A cysteine lies in the middle of the surface this nanobody is designed to cover. The target is a cytochrome c from Hyphomicrobiales, and the cysteine opens the Cys-X-X-Cys-His motif through which such proteins attach their heme. Every structure and binding outcome here is a computational prediction, and none comes from an assay.

The target sequence is: MKRTVFVASLLALGVTAAIAQSDVVEQRQDLMKQMGAQTRPIGGMLRGQEPFDLAKVQAGLKVFADNSQKAATLFPENTKGVGDTEALPSIWENKPKFDTAMSKFNQDAKTALASIKDEASFKAEMPKVMQNCGACHNDFRKKS

The starting nanobody is: EVQLVESGGGLVQAGGSLRLSCVASGIDADSFFMAWYRQPPGNERDWVATIFGDTPLYADSVKGRFTVSRDNAKNTLYLQMNSLEPEDTATYYCWDGDYDIWGQGTLVTVSS

Backbone model:
């Protein structure tokens, strides 16, 4: 029966699409976790609890730049409300504002990667980069 | 559970001063990344000031009038607000960037 084969194919396509959507959500969550993991080492250096380490600062900025660029592509419309996510609908309701916020974070991270060369420039520039975290989460992440 | 509790809001005349406090409850005293936001009545929540490590940043609208500071021993974030204007009327929220959590807010009303 040809219709039964088409129904089975549509169900298989639906299951495949749901798995692909869940993978996208997991990828963006993992990218966010990687970026969040940089916050404590960087903050510890800024508060003087850990010695300044330029290599660690540069590694953290590279994570911010790489992950913000990749994550910006991981919010397609068909992932709205998919999975266990803290992403707010406002991402998709105002996508140009969200895209601008991600682009600004990426650009600020790249600028800081080029300009931070010592502890003085680190203290002057890194808080500006980190400000992007709160700005984005305020608009686009569920508040706890 | 980790919570932030703001205090120090109230009614103040224009030109006056207030000091807001945000005490972290249930958090170890090692938060490095904290900020103040405010939500004027009927408006979106806007950034006011950030402290990361011991380095402050300010929104242009408050620079020179507001001072953010932190007492690490008390795990308390402060916002000293001077030369208050009616446009500063808002609910003020504390944000902890290490944990991505928010306080419930404290209301500041600046009368003309």
């Amino acid at each position: 029966m040809k219709r039964t084969v088409f129904v089975a194919s549509l169900l298989a396509l639906g299951v495949t699409a749901a798995i692909a959507q869940s993978d996208v959500v997991e990828q963006r969550q993992d990218l966010m976790k990687q970026m969040g993991a940089q916050t404590r080492p960087i903050g510890g250096m800024l508060r003087g609890q850990e010695p300044f380490d330029l290599a660690k600062v540069q590694a953290g900025l590279k994570v911010f730049a790489d992950n913000s660029q990749k994550a910006a592509t991981l919010f397609p419309e068909n992932t709205k409300g998919v999975g266990d996510t803290e992403a707010l609908p406002s991402i998709w309701e105002n996508k140009p504002k969200f895209d601008t916020a991600m682009s600004k974070f990426n650009q600020d991270a790249k600028t800081a990667l080029a300009s931070i060369k010592d502890e003085a420039s680190f203290k002057a520039e890194m808080p500006k980069v980190m400000q992007n975290c709160g700005a984005c989460h305020n608009d686009f992440r569920k508040k706890s | 559970e980790v919570q932030l509790v703001e205090s120090g809001g109230g009614l103040v005349q224009a030109g006056g001063s207030l000091r807001l406090s945000c005490v972290a409850s249930g958090i170890d005293a090692d938060s490095f990344f904290m900020a103040w936001y405010r939500q004027p009545p009927g408006n979106e929540r806007d950034w006011v000031a950030t402290i990361f490590g011991d380095t402050p940043l300010y929104a242009d609208s408050v620079k020179g009038r507001f001072t953010v500071s932190r007492d690490n021993a008390k795990n308390t974030l402060y916002l000293q607000m001077n030369s208050l204007e009616p446009e500063d009327t808002a609910t003020y929220y504390c944000w902890d960037g290490d944990y991505d959590i928010w306080g419930q807010g404290t209301l500041v009303t600046v009368s003309s």

Residues are numbered sequentially along each chain, not by an antibody scheme. The site is mostly helical. The nanobody's CDR1 lies against the target stretch from Thr39 to Gln49, CDR2 reaches Pro127, Met130 and Gln131, and CDR3 and the framework run from that cysteine, Cys133, to the target's tail. Mutations are always in the binder, and each variant is built on and compared with the baseline, the best design so far.

Does D100Q enhance predicted affinity over the starting design? No, it diminishes it. In CDR3, Asp100 forms a salt bridge with the target's Arg141 and a hydrogen bond with its His137. Glutamine still hydrogen-bonds to Arg141, but gives up the charge pairing and the histidine contact, and the binder's Trp102 loses a backbone hydrogen bond to the target's Ser144. A neutral amide seems a poor substitute for a carboxylate here, and Asp100 stays.

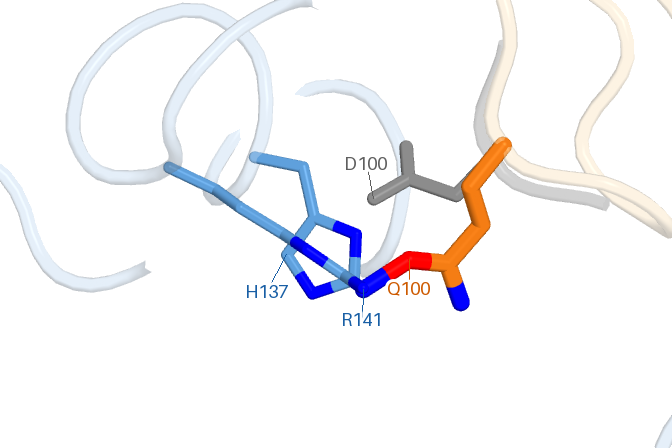
D100Q beside the target's His137 and Arg141, with the old side chain in gray, the new one in orange and target residues in blue. In every panel, a dashed line is a polar contact in that particular model; a bond that most other predictions lack is treated as absent in the text.

Relative to the baseline, is T50S/G97F modelled as a tighter or a looser binder? Tighter. In CDR2, Ser50 keeps the hydrogen bond that threonine made to the target's Gln131. In CDR3, Gly97 only grazed the target's Thr39, whereas phenylalanine rests against both Thr39 and Cys133, and the binder's Phe33 and Trp95 give up their contacts with that cysteine. Nearby, the binder's Asp30 loses a salt bridge to Arg40 but gains a hydrogen bond to Gln49. A ring filling space that glycine left empty is a plausible reason for the gain, though neither mutation is tested alone. Both are carried forward.

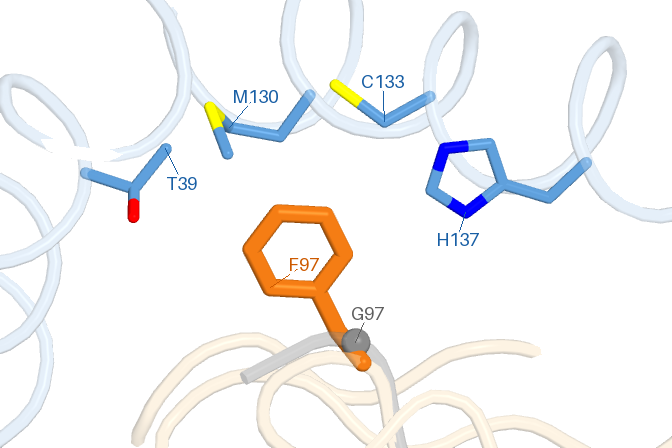
G97F with the target's Thr39, Met130, Cys133 and His137.

Is F33Y/F52I predicted to be favorable or unfavorable for binding? Favorable. Tyrosine at CDR1 position 33 keeps phenylalanine's contact with the target's Met130, extends to Gln131, and hydrogen-bonds to the backbone of Gln131 and Gly134. In CDR2, Ile52 covers the same target residues as Phe52 did: Pro127, Met130 and Gln131. The new hydroxyl offers an appealing explanation, since it adds a polar anchor without sacrificing the ring, but the credit belongs to the pair. Both mutations join the baseline.

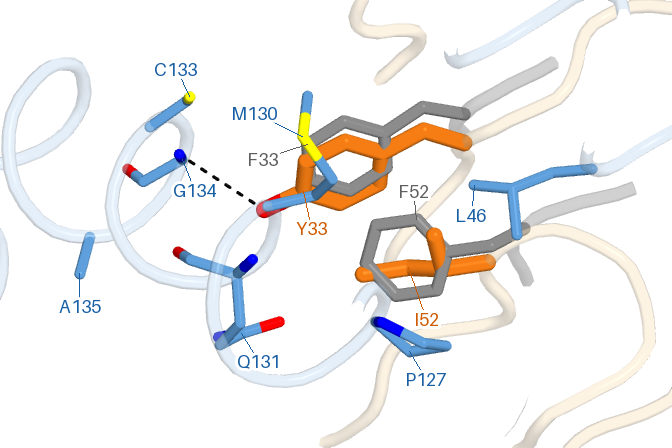
F33Y/F52I among target residues including Pro127, Met130, Gln131 and Gly134.

Is D54E/L57Y likely to hurt the interaction? Yes, it is predicted to. Both positions are in CDR2. Asp54 brushed the target's Arg47, and the longer glutamate finds no lasting partner. Tyr57 meets Pro127 and Gln131 on the target just as leucine did, so its extra bulk reaches nothing new. Meanwhile, the binder's Ser50 and Asp100 lose hydrogen bonds to Gln131 and Ser144, respectively. Those indirect losses may account for the decline, and the baseline is unchanged.

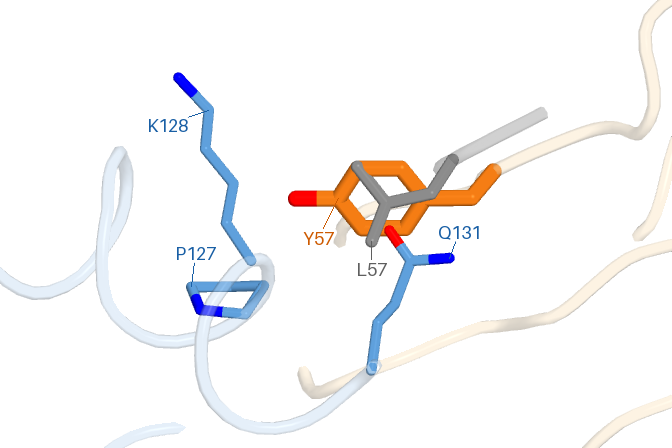
L57Y next to the target's Pro127, Lys128 and Gln131.

Does F32L/Y33P show enhanced affinity in the model? No, greatly diminished. In CDR1, Phe32 spreads across the target's Gly43, Leu46, Arg47 and Met130, while leucine is left with a faint touch on Arg47. Proline also meets Arg47, abandoning tyrosine's contact with Met130 and its hydrogen bonds to the target backbone. The whole nanobody shifts, and a new salt bridge from its Asp98 to Arg47 does not make up the difference. Removing neighboring aromatic rings while constraining the loop with proline probably undoes the fit. Neither mutation is kept.

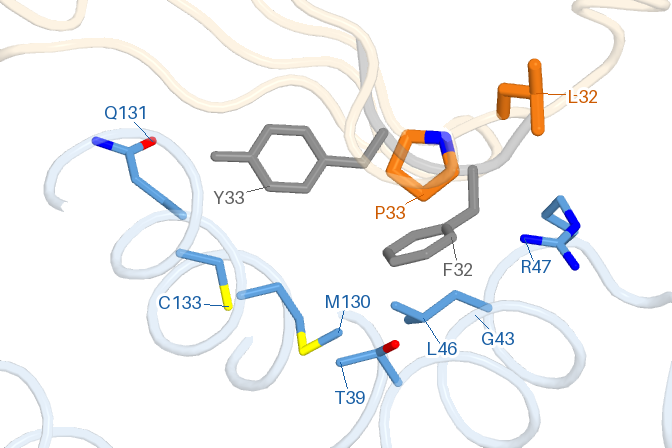
F32L/Y33P with target residues including Gly43, Leu46, Arg47, Met130 and Gln131.

Would F32L/L57F be expected to bind more tightly or more loosely than the baseline? Much more loosely. This time Leu32 holds on to the target's Gly43, Leu46 and Arg47, but it still misses Met130. Phe57 retains Pro127 and Gln131 and adds the target's Lys128, while the framework's Asn72 loses its hydrogen bond to Arg47. Both variants containing Leu32 fare badly, which suggests that a ring is needed to span the two target helices, although the accompanying mutations could contribute. Phe32 and Leu57 remain.

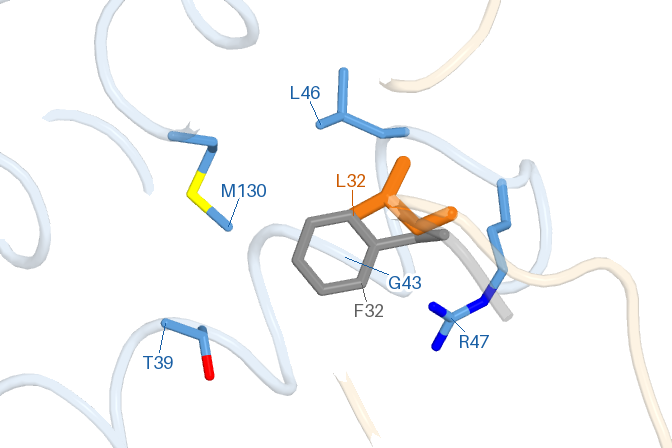
F32L beside the target's Thr39, Gly43, Leu46, Arg47 and Met130.

Does W95Y come out as favorable or unfavorable for predicted binding? Favorable. At the base of CDR3, Trp95 lay against the target's Gly134, and the smaller tyrosine makes only light contact with Gly134 and His137. Elsewhere, the binder's Trp102 regains its backbone hydrogen bond to Ser144 as Asp100 loses its own, and the framework's Arg70 settles against the target's Arg47. The contacts at position 95 do not explain the improvement, though a smaller ring may let the surroundings sit more comfortably. Tyr95 enters the baseline.

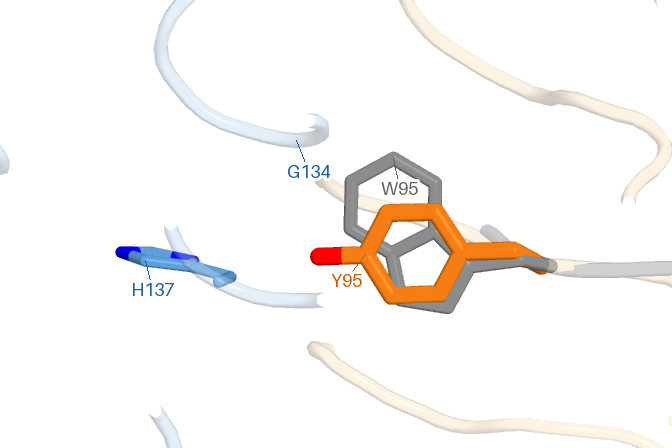
W95Y near the target's Gly134 and His137.

Should we expect G53T to harm the interaction? Yes, the predicted damage is large. Gly53 in CDR2 skims the target's Leu46 and Arg47, and threonine presses against both. That added contact comes with losses: the binder's Arg70 and Asn72 let go of Arg47, and its Leu57 leaves Pro127. A branched side chain may act as a wedge here, or disfavor a loop shape that glycine allows. The glycine is retained.

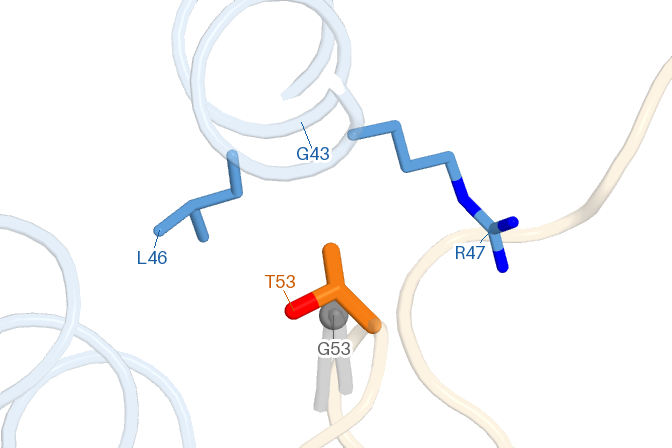
G53T facing the target's Gly43, Leu46 and Arg47.

Is affinity predicted to rise with Y33T/I52V? No, it falls sharply. The model cannot place this variant on the target with confidence, so there are no new contacts to read. In the baseline, Tyr33 and Ile52 both lean on the target's Met130 and Gln131, and tyrosine adds hydrogen bonds to Gln131 and Gly134. Shortening both side chains presumably hollows out this shared patch, and the variant is set aside.

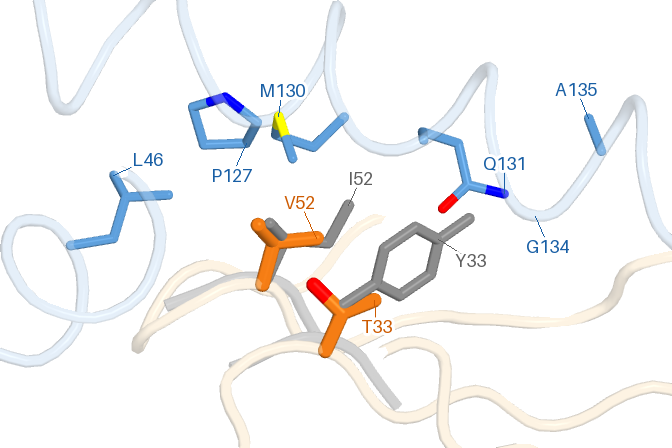
Y33T/I52V with target residues including Pro127, Met130, Gln131 and Gly134.

Compared with the baseline, is S31Q/Y33Q a tighter or a looser binder in the prediction? Far looser. In CDR1, Gln31 keeps serine's backbone hydrogen bond to the target's Arg47 and adds some packing against it. Gln33 loses tyrosine's hydrogen bonds and only skirts the target's Gly43, Leu46, Arg47 and Met130. Its neighbor Phe32 also comes away from Gly43, Leu46 and Arg47. A flexible polar side chain apparently cannot do the work of a rigid ring, though this pair does not isolate that effect. The baseline stands.

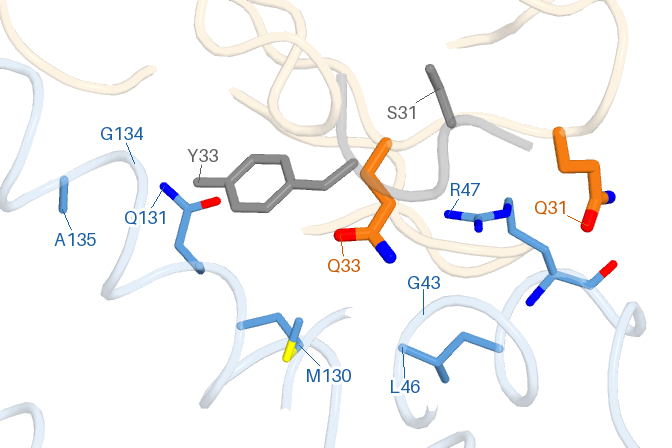
S31Q/Y33Q with target residues including Arg47, Met130, Gln131 and Gly134.

Is Y33H computed to be favorable or unfavorable? Unfavorable. Histidine is both aromatic and polar, yet it makes only glancing contact with the target's Met130, Gln131 and Gly134, and none of tyrosine's hydrogen bonds survive. The binder's Arg70 also loses its packing against Arg47. This mutation isolates position 33, and it suggests that tyrosine's reach and hydroxyl matter beyond simply having a ring. Tyr33 stays.

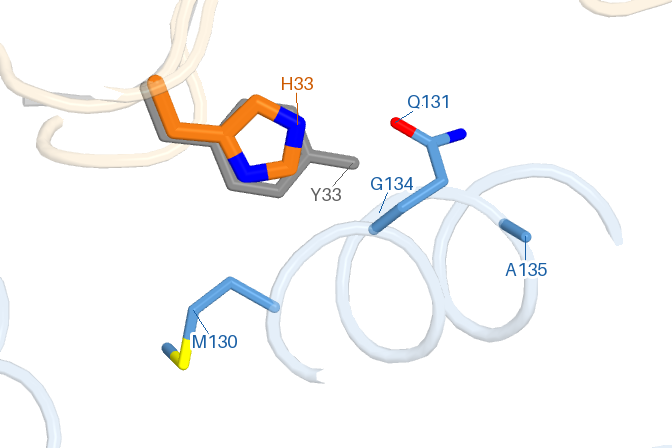
Y33H beside the target's Met130, Gln131, Gly134 and Ala135.

Is I52L likely to weaken binding? Yes, the model says so. Leucine keeps isoleucine's contacts with the target's Pro127 and Met130 but loses Gln131. These side chains match in size and are similarly hydrophobic, so the difference probably lies in shape, with isoleucine branching closer to the backbone. Ile52 is kept.

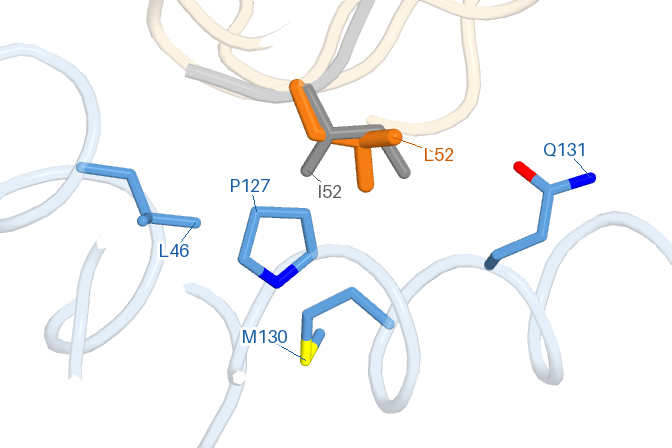
I52L with the target's Leu46, Pro127, Met130 and Gln131.

Does I101F improve predicted affinity over the baseline? No, the two are comparable. At the end of CDR3, Ile101 hardly reaches the target's terminal Ser144, and phenylalanine lies against it. The binder's Trp102 still hydrogen-bonds to that serine, in a different arrangement. A small polar residue at a chain end probably offers a ring little to bury, and the mutation is not adopted.

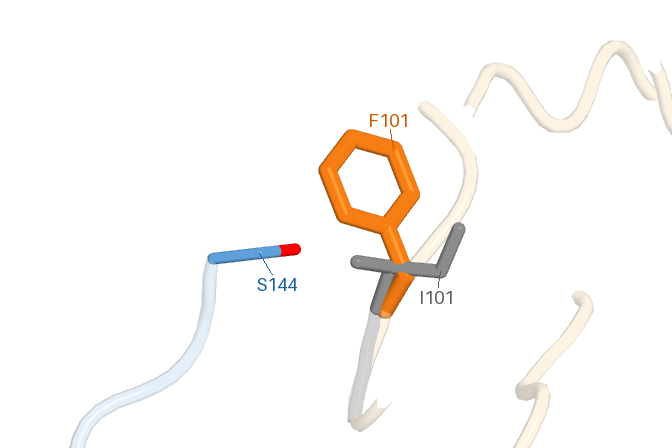
I101F next to the target's Ser144.

Is F32N/I52Q predicted to hold the target more tightly or more loosely? Much more loosely, and no reliable binding position emerges. In the baseline, Phe32 spans the target's Thr39, Gly43, Leu46, Arg47 and Met130, while Ile52 covers Pro127, Met130 and Gln131. Polar amides likely suit this largely nonpolar surface poorly, since burying them costs water contacts that it cannot replace. Both mutations are dropped.

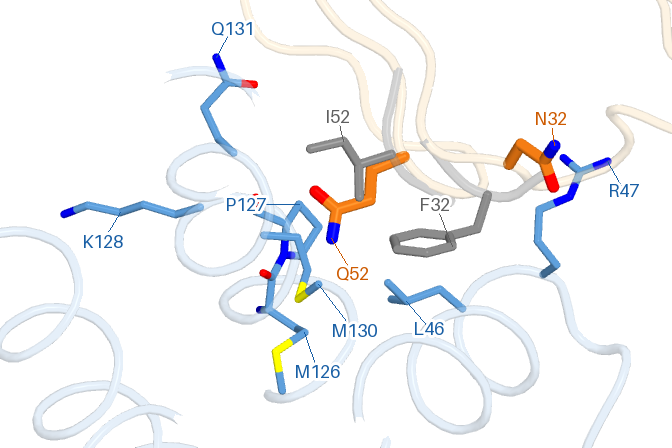
F32N/I52Q laid onto the baseline's pose, with target residues including Leu46, Arg47, Pro127 and Met130.

Would S50R/I52L be favorable or unfavorable for modelled binding? Strongly unfavorable, and again the placement on the target is uncertain. Ser50 hydrogen-bonds to the target's Gln131, and Ile52 rests against the same residue. Because I52L alone produces a milder decline, arginine probably adds damage of its own, perhaps by forcing a long, charged side chain into a space suited to a small one. The baseline is unchanged.

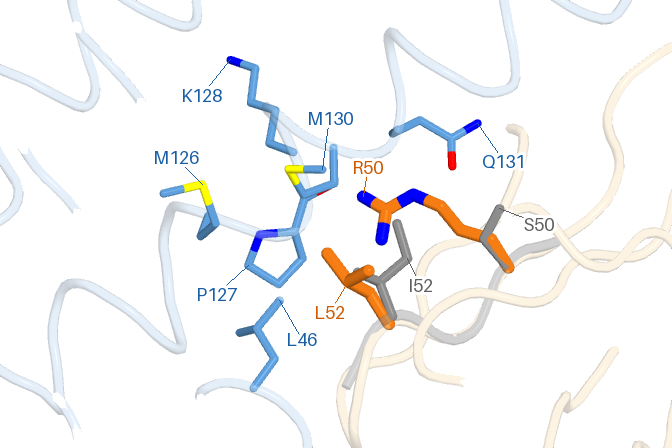
S50R/I52L laid onto the baseline's pose, with target residues including Pro127, Lys128, Met130 and Gln131.

The best design overall carries F33Y/T50S/F52I/W95Y/G97F. It is predicted to bind far better than the starting nanobody, with a confidently modelled interface.

Its sequence is: EVQLVESGGGLVQAGGSLRLSCVASGIDADSFYMAWYRQPPGNERDWVASIIGDTPLYADSVKGRFTVSRDNAKNTLYLQMNSLEPEDTATYYCYDFDYDIWGQGTLVTVSS

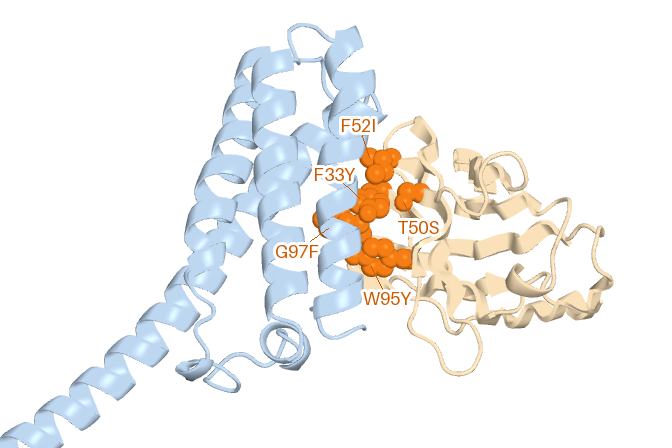
The whole final complex, with the target in pale blue, the binder in pale orange and side chains that differ from the start as orange spheres.

The predictions favor a binder that gathers well-fitting side chains around the target's Met130 and Gln131. Tyrosine at binder position 33 supplies both packing and hydrogen bonds to the target backbone, and isoleucine at 52 fits better than leucine. Phenylalanine at 32 links Met130 to the helix bearing Leu46 and Arg47, and another at 97 covers Thr39 and Cys133, although neither was varied alone. Around this core, the models prefer a small hydroxyl side chain at 50, glycine at 53, tyrosine over tryptophan at 95, and aspartate at 100 to pair with the target's Arg141.

They argue against shrinking the side chains at 32, 33 and 52 or swapping them for amides, against crowding positions 50 and 53, and against neutralizing Asp100. Larger rings at 57 appear only in variants predicted to bind worse, and a ring at 101 brings no computed benefit.